The target was thioredoxin domain-containing protein 17 from Miridae.

Target sequence: MSIEKHTESDFCKVTELADNLDGKGDSVFLLFMASRREDGVRWCPDCVKAEPVIDGFLEKCSLTKNAHLIVVDLEKTYLRDPTNPYYTSEKFCLRKVPTLMAWNGTIKLEEEDCMSESLLKNLFQCVL

Starting minibinder: QFLNPNMSPAEVVRVIDSIFEVAEQLAAGGEVGELERTRRVYQRNRDVMPEAEQVIRRIEALLARLAQ

The two are predicted to dock like this:
């Protein structure tokens, strides 16, 4: 069984999707990423480096539960605006990309930590 | 729990045991940098994850053993 990927950006759409999937009993993870520029490259080099590592890790996994990864694409100016709801939300308290976390969890993997196989194993253990 | 508030005590034990197994594998491979990274992540969350203390202590013991 493999993880189902979603892409969203809007705070209300992300939280509604996560809440609905969680309400069905599925496991939900959020990956906050730099959005893509016109050339298709993400504006944050750490996100460019982390994406293939995260994708490769999840592709190798055999999941024991239905699980979802919501990839949240964020514009650079939006992330840097401290009034954005991801920043002000106590649940997310978002400061950096990439950031990977479970919807119901409190541990966030930030920046280069998102490339650690051991930390990815820790985060996804509940569905492995 | 940092993982899922609906987890049974048995599920929590299984997850914590898996975290210890990963740390033991890192130690066996001499992966000091990854052990230190893992410790920092759990240190950051010790106020909201009761299990973080036992993970930190296990990692500190492994790091001490590797330093000998």
């Amino acid at each position: 069984m493999s993880i189902e990927k979603h892409t969203e950006s809007d705070f209300c759409k992300v939280t509604e999707l996560a809440d609905n999937l969680d309400g069905k009993g599925d496991s939900v993870f959020l990956l906050f990423m730099a959005s893509r520029r016109e050339d298709g490259v993400r504006w944050c080099p750490d996100c460019v480096k982390a994406e293939p590592v995260i994708d490769g890790f999840l592709e190798k996994c055999s999941l024991t539960k239905n699980a979802h990864l919501i990839v949240v694409d964020l514009e650079k100016t939006y992330l840097r605006d401290p009034t954005n709801p991801y920043y002000t939300s106590e649940k997310f308290c978002l400061r950096k990309v990439p950031t990977l976390m479970a919807w119901n969890g409190t541990i966030k993997l930030e920046e280069e930590d998102c490339m650690s196989e051991s930390l990815l194993k820790n985060l996804f253990q509940c569905v492995l | 729990q940092f993982l899922n508030p609906n987890m049974s005590p048995a599920e929590v034990v299984r997850v914590i045991d898996s975290i210890f197994e990963v740390a033991e594998q890192l130690a066996a491979g001499g992966e000091v940098g990854e052990l230190e990274r893992t410790r920092r992540v759990y240190q950051r969350n010790r106020d909201v994850m009761p299990e973080a203390e036992q993970v930190i202590r296990r990692i500190e013991a492994l790091l001490a053993r590797l330093a000998q």

Every structure and every effect on binding described here came from computation, not from an experiment.

In the first trial, our calculations indicated that R37K disfavored complex formation. Arg37, on the binder's second helix, had formed salt bridges with the target's Glu112 and Asp113 and packed against Asp113 and Leu119. Lysine kept only the Leu119 contact, and the binder's Tyr42 lost its hydrogen bond to the target's Asn122. Positive charge alone apparently could not replace arginine's longer reach and broad guanidinium group.

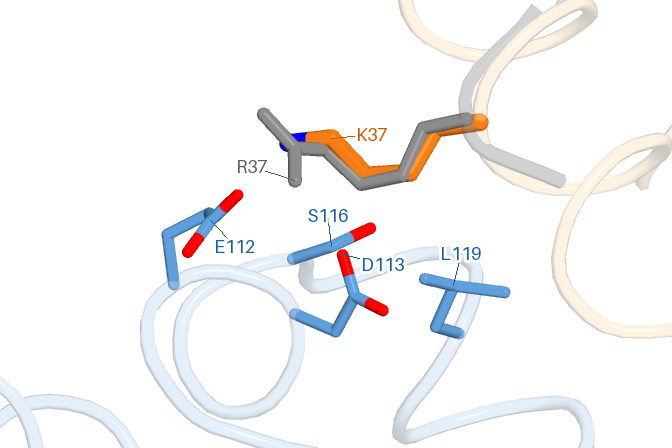
R37K near the target's Glu112, Asp113 and Leu119, with the old side chain gray, the new one orange and target residues blue. Here and below, any dashes link polar atoms that lie close in one sampled model; the description keeps to bonds found in a majority of the models.

E34N appeared strongly detrimental to predicted binding. Glu34, also on helix 2, had hydrogen-bonded to the target's Ser116 and Ser118, whereas asparagine only grazed Ser116. The shorter, neutral side chain probably could not span the gap to the hydroxyls.

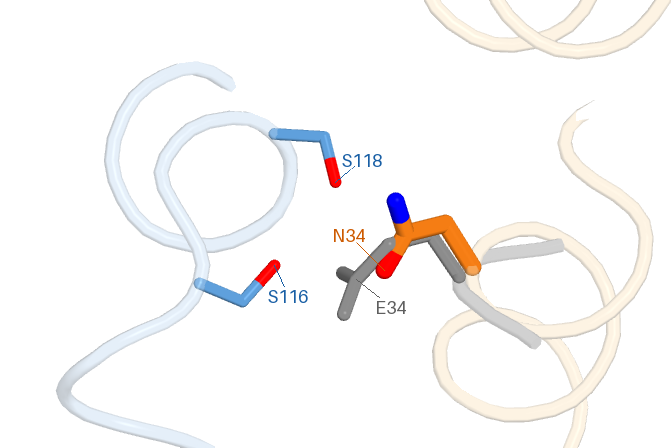
E34N with the target's Ser116 and Ser118.

N4S was evaluated next, and the computed call was neutral. In the binder's N-terminal loop, serine packed against the target's Asn104, which asparagine had only brushed. That peripheral contact seemed to count for little.

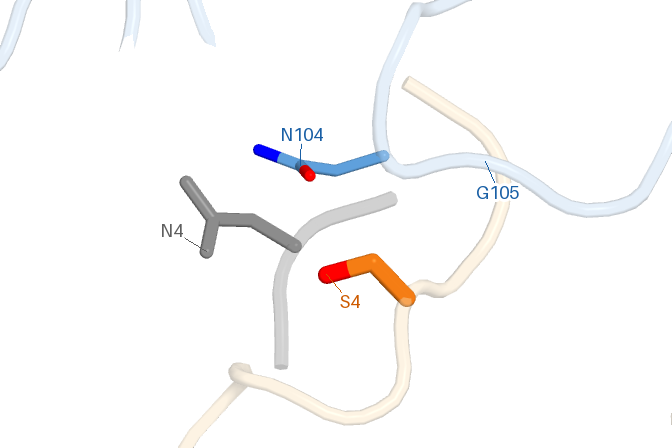
N4S with the target's Asn104 and Gly105.

With V13A, predicted binding stayed put. Neither side chain at this helix 1 position kept a steady hold on the target. The binder's Arg37 did lose its salt bridge to the target's Glu112, a hint that this pairing was dispensable.

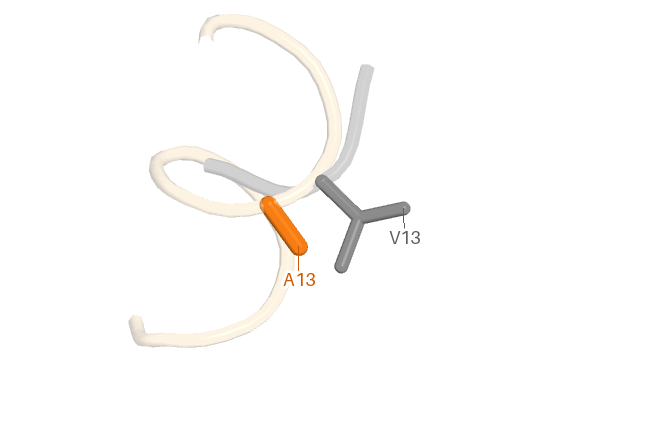
V13A, with no target residue close enough to draw.

Our calculations indicated that R37M strongly disfavored the complex. Methionine packed against the target's Glu112 and Leu119 but, being uncharged, formed no salt bridges. The binder's Tyr42 again lost its hydrogen bond, and new contacts from the binder's Val41 to the target's Asp113 and from its Arg44 to the target's Glu110 did not compensate. A greasy side chain seemed a poor answer to this acidic patch.

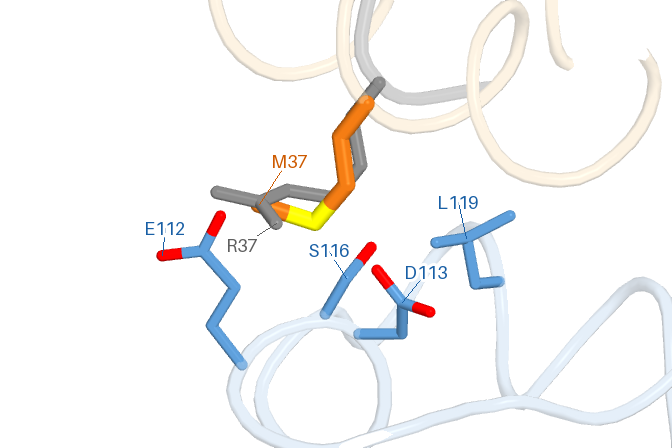
R37M with the target's Glu112, Asp113 and Leu119.

E11Q appeared inconsequential for modelled binding. Glu11, on helix 1, had only just reached the target's Lys65, and glutamine made no lasting contact, so there was probably little to lose. The starting design remained the parent sequence.

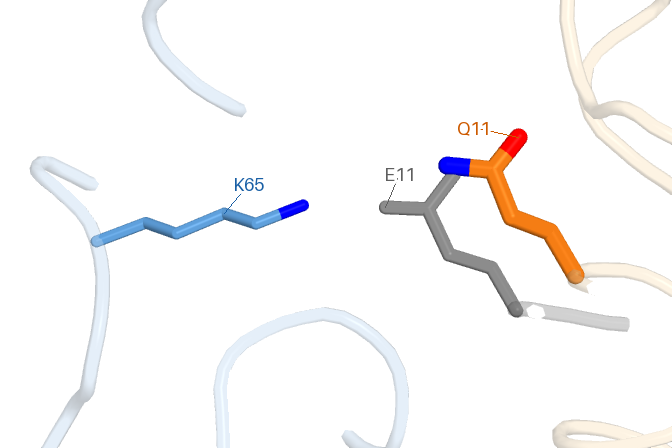
E11Q with the target's Lys65.

When V48K was evaluated, the prediction was favorable, and the variant became the parent sequence. Lysine, at the end of helix 2, packed against the target's Thr106 as valine had, while the binder's Val41 gained contact with the target's Ile107. The Arg37 bridge to Glu112 and the Tyr42 hydrogen bond to Asn122 both disappeared, so neither looked essential. The contacts did not clearly explain the gain, though lysine generally suits helices and exposed edges better than valine.

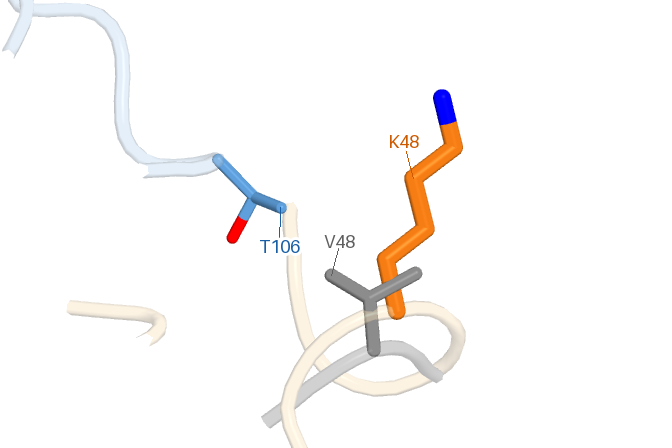
V48K with the target's Thr106.

With V41Y, predicted binding went down sharply. Val41, midway along helix 2, had sat against the target's Ile107 and Leu119. Tyrosine kept those contacts, reached Leu109 and Asp113, and hydrogen-bonded to the backbone of the target's Lys108, while the binder's N-terminus also gained contacts. However, the binder's Arg37 lost its salt bridge and packing with Asp113, and its Val15 left the target's Cys126. The bulky ring may have crowded out an interaction worth more than everything it added.

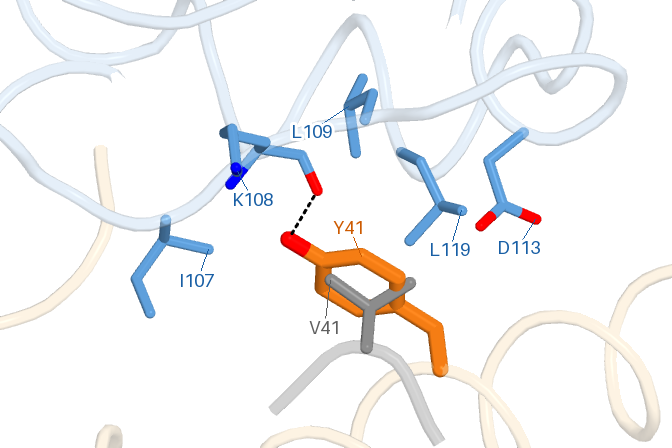
V41Y with the target's Ile107, Lys108, Leu109, Asp113 and Leu119.

Our calculations indicated that A27G strongly disfavored complex formation, leaving no reliable bound arrangement. Ala27 had no steady target contact, so the interface offered no direct explanation. Glycine's flexibility may have loosened the end of helix 1, where the neighboring Leu26 met the target.

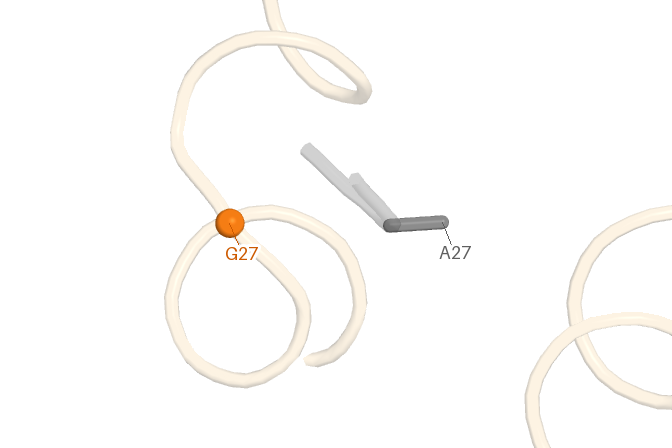
A27G laid onto the parent sequence's pose, with no target residue close enough to draw.

R37A appeared highly detrimental in the model. Alanine gave up the salt bridge to the target's Asp113 and scarcely reached Ser116 and Leu119. On helix 1, the binder's Val15 lost the target's Gln125 and Cys126, and its Ile19 lost Asn122, while its Phe2 settled against the target's Ile107, Asn122 and Leu123. Removing the arginine thus seemed to disturb the wider interface too.

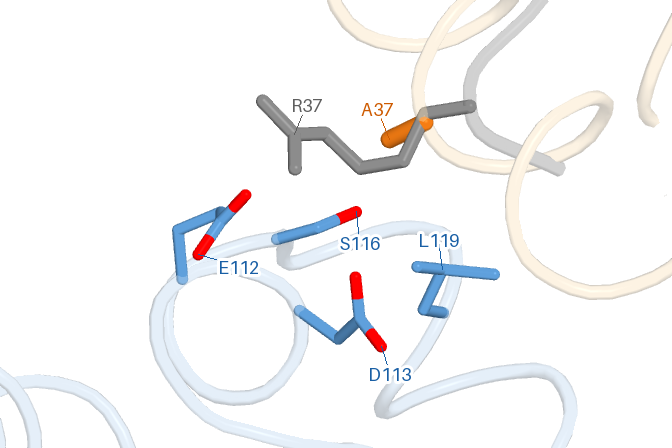
R37A with the target's Asp113, Ser116 and Leu119.

The computed verdict on R37D was strongly unfavorable. Aspartate hydrogen-bonded to the target's Ser116 and touched Leu119, but the Asp113 salt bridge was gone. The binder shifted, its Val15 and Ser18 losing their packing on the target's Gln125 as its Phe2 gained hydrophobic contacts. Repulsion from the target's Glu112 and Asp113 plausibly added to the cost.

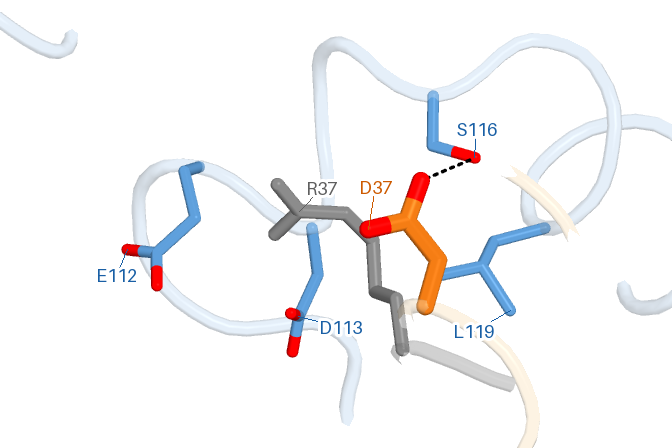
R37D with the target's Glu112, Asp113, Ser116 and Leu119.

With Y42V, expected binding fell steeply. Tyr42, on helix 2, had packed against the target's Ile107, and valine made no stable contact. The binder's Val15 and Ile19 lost their packing as well, while its Phe2 moved onto the target's Ile107 and Asn122. Since the parent sequence already lacked the Tyr42 hydrogen bond, the ring's bulk was probably what mattered.

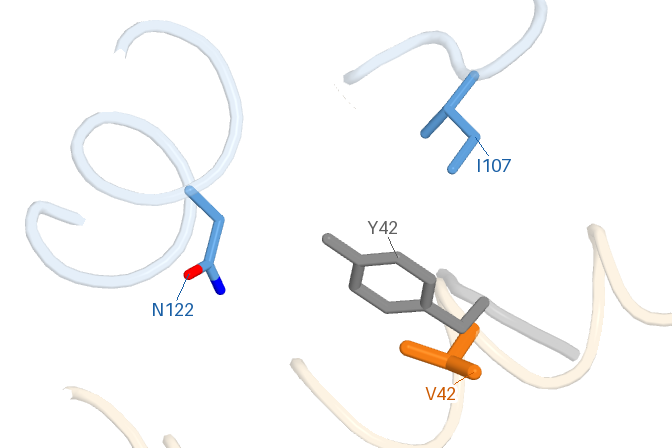
Y42V with the target's Ile107 and Asn122.

Our calculations indicated that L26I strongly disfavored the complex, and no dependable binding geometry emerged. Leu26, late in helix 1, had rested on the target's Ser118. Isoleucine is the same size but branches next to the backbone, which may have spoiled either that fit or the binder's own helix packing.

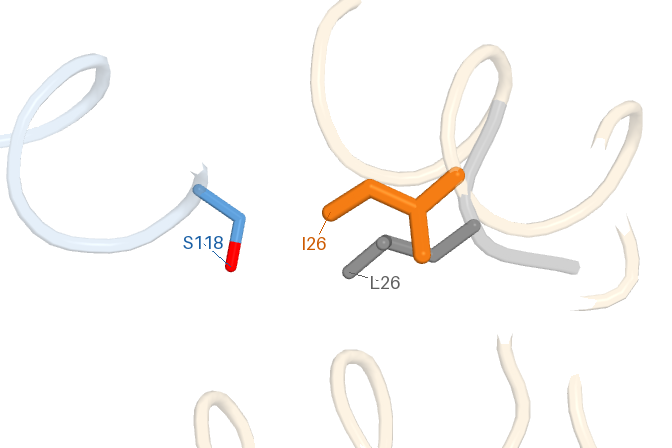
L26I with the target's Ser118.

R37K, now on the parent sequence carrying Lys48, again appeared detrimental to predicted binding. Lysine made only glancing contact with the target's Asp113 and Leu119 and formed no salt bridge. The penalty was milder than with the uncharged or acidic replacements, suggesting that positive charge retained some value.

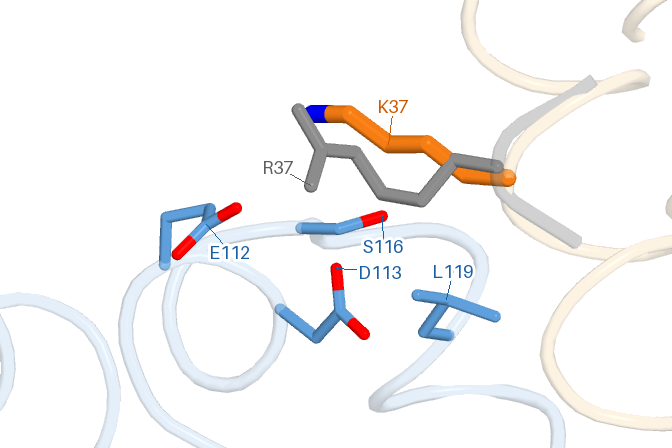
R37K with the target's Asp113 and Leu119.

R37V was evaluated, and the prediction was strongly unfavorable. Short and uncharged, valine hardly reached the target's Asp113 and Leu119. As with alanine, the binder's Val15 and Ile19 lost their contacts while its Phe2 gained some, consistent with arginine helping to hold the whole binder in position.

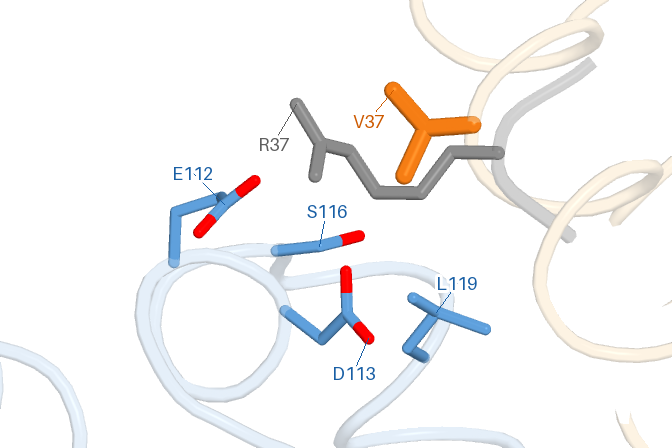
R37V with the target's Asp113 and Leu119.

With Q25Y, modelled binding went down. Gln25, on helix 1, had lightly touched the target's Lys121, and tyrosine found no steady partner. So small a change in contacts did not readily explain the drop.

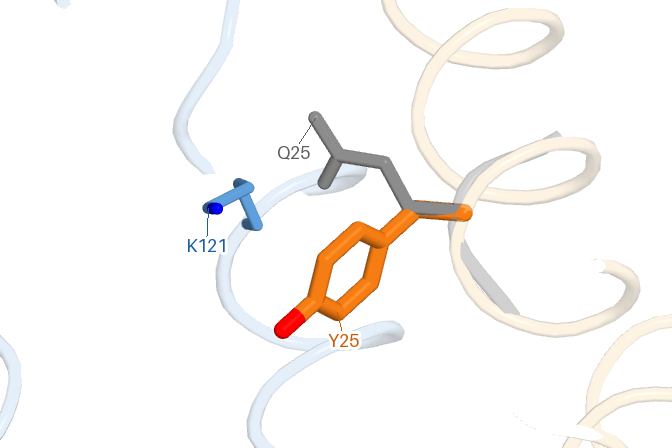
Q25Y with the target's Lys121.

Our calculations indicated that R37Y strongly disfavored complex formation, and the binder could not be placed with confidence. Tyrosine offered bulk, but its rigid, neutral ring presumably could not reproduce arginine's salt bridge to the target's Asp113 while lying against Leu119.

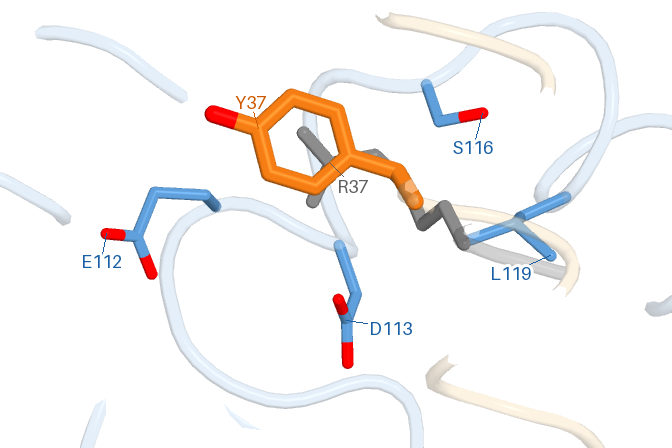
R37Y with the target's Glu112, Asp113 and Leu119.

N45T appeared beneficial to predicted binding and was carried forward. Asn45, on helix 2, had packed against the target's Ile107. Threonine kept that contact and added a hydrogen bond to the target's Thr106. Having both a hydroxyl and a methyl group probably suited a spot where polar and hydrophobic residues sat side by side.

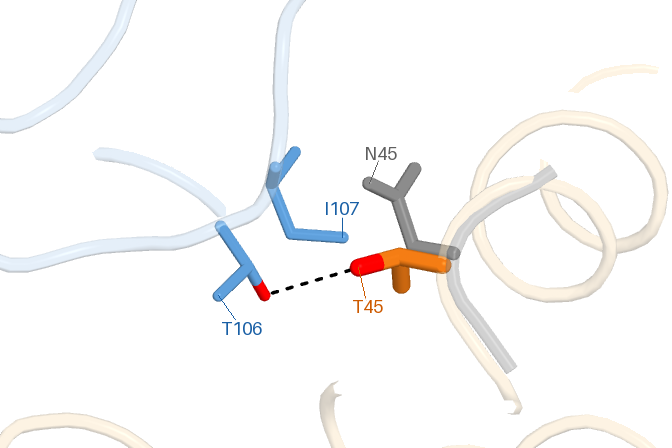
N45T with the target's Thr106 and Ile107.

The best design overall combined V48K and N45T. It was predicted to bind better than the starting design, with a confidently modelled interface.

Final sequence: QFLNPNMSPAEVVRVIDSIFEVAEQLAAGGEVGELERTRRVYQRTRDKMPEAEQVIRRIEALLARLAQ

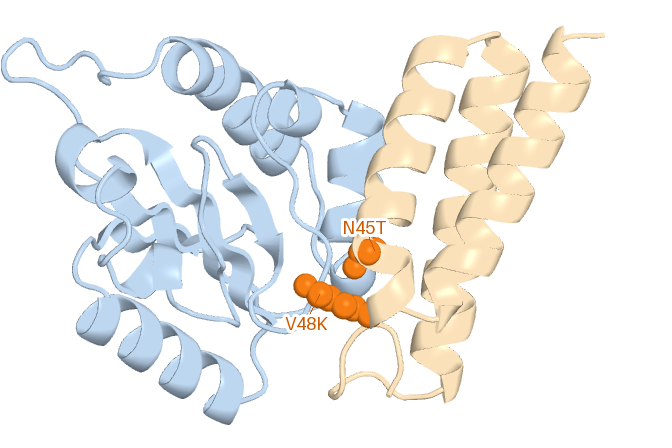
The final complex, with the target pale blue, the binder pale orange and the side chains that differ from the start shown as orange spheres.

Taken together, the predictions favored a binder whose second helix carried most of the specific interactions. Position 37 needed arginine, pairing with the target's Asp113 and lying against Leu119, and every replacement tried fared worse. Position 34 favored glutamate, a long hydrogen-bond acceptor for the target's Ser116 and Ser118. The target's hydrophobic Ile107, Leu109 and Leu119 were best served by a compact valine at binder position 41, with the large Tyr42 ring on Ile107. Beside the target's Thr106, the models preferred threonine at 45 and lysine at 48.

On helix 1, the predictions favored keeping Leu26 against the target's Ser118, with Ala27 next to it. The binder's Val15 and Ile19 were never mutated, but their packing on the target's Gln125, Cys126 and Asn122 was lost in several poor variants. Positions 4, 11 and 13 tolerated the mild mutations tried. The changes to avoid were shortening or neutralizing the side chains at 34 and 37, tyrosine at 25 or 41, a small residue at 42, isoleucine at 26 and glycine at 27. Extra contacts elsewhere never made up for losing the Arg37 salt bridge to the target's Asp113 in these models.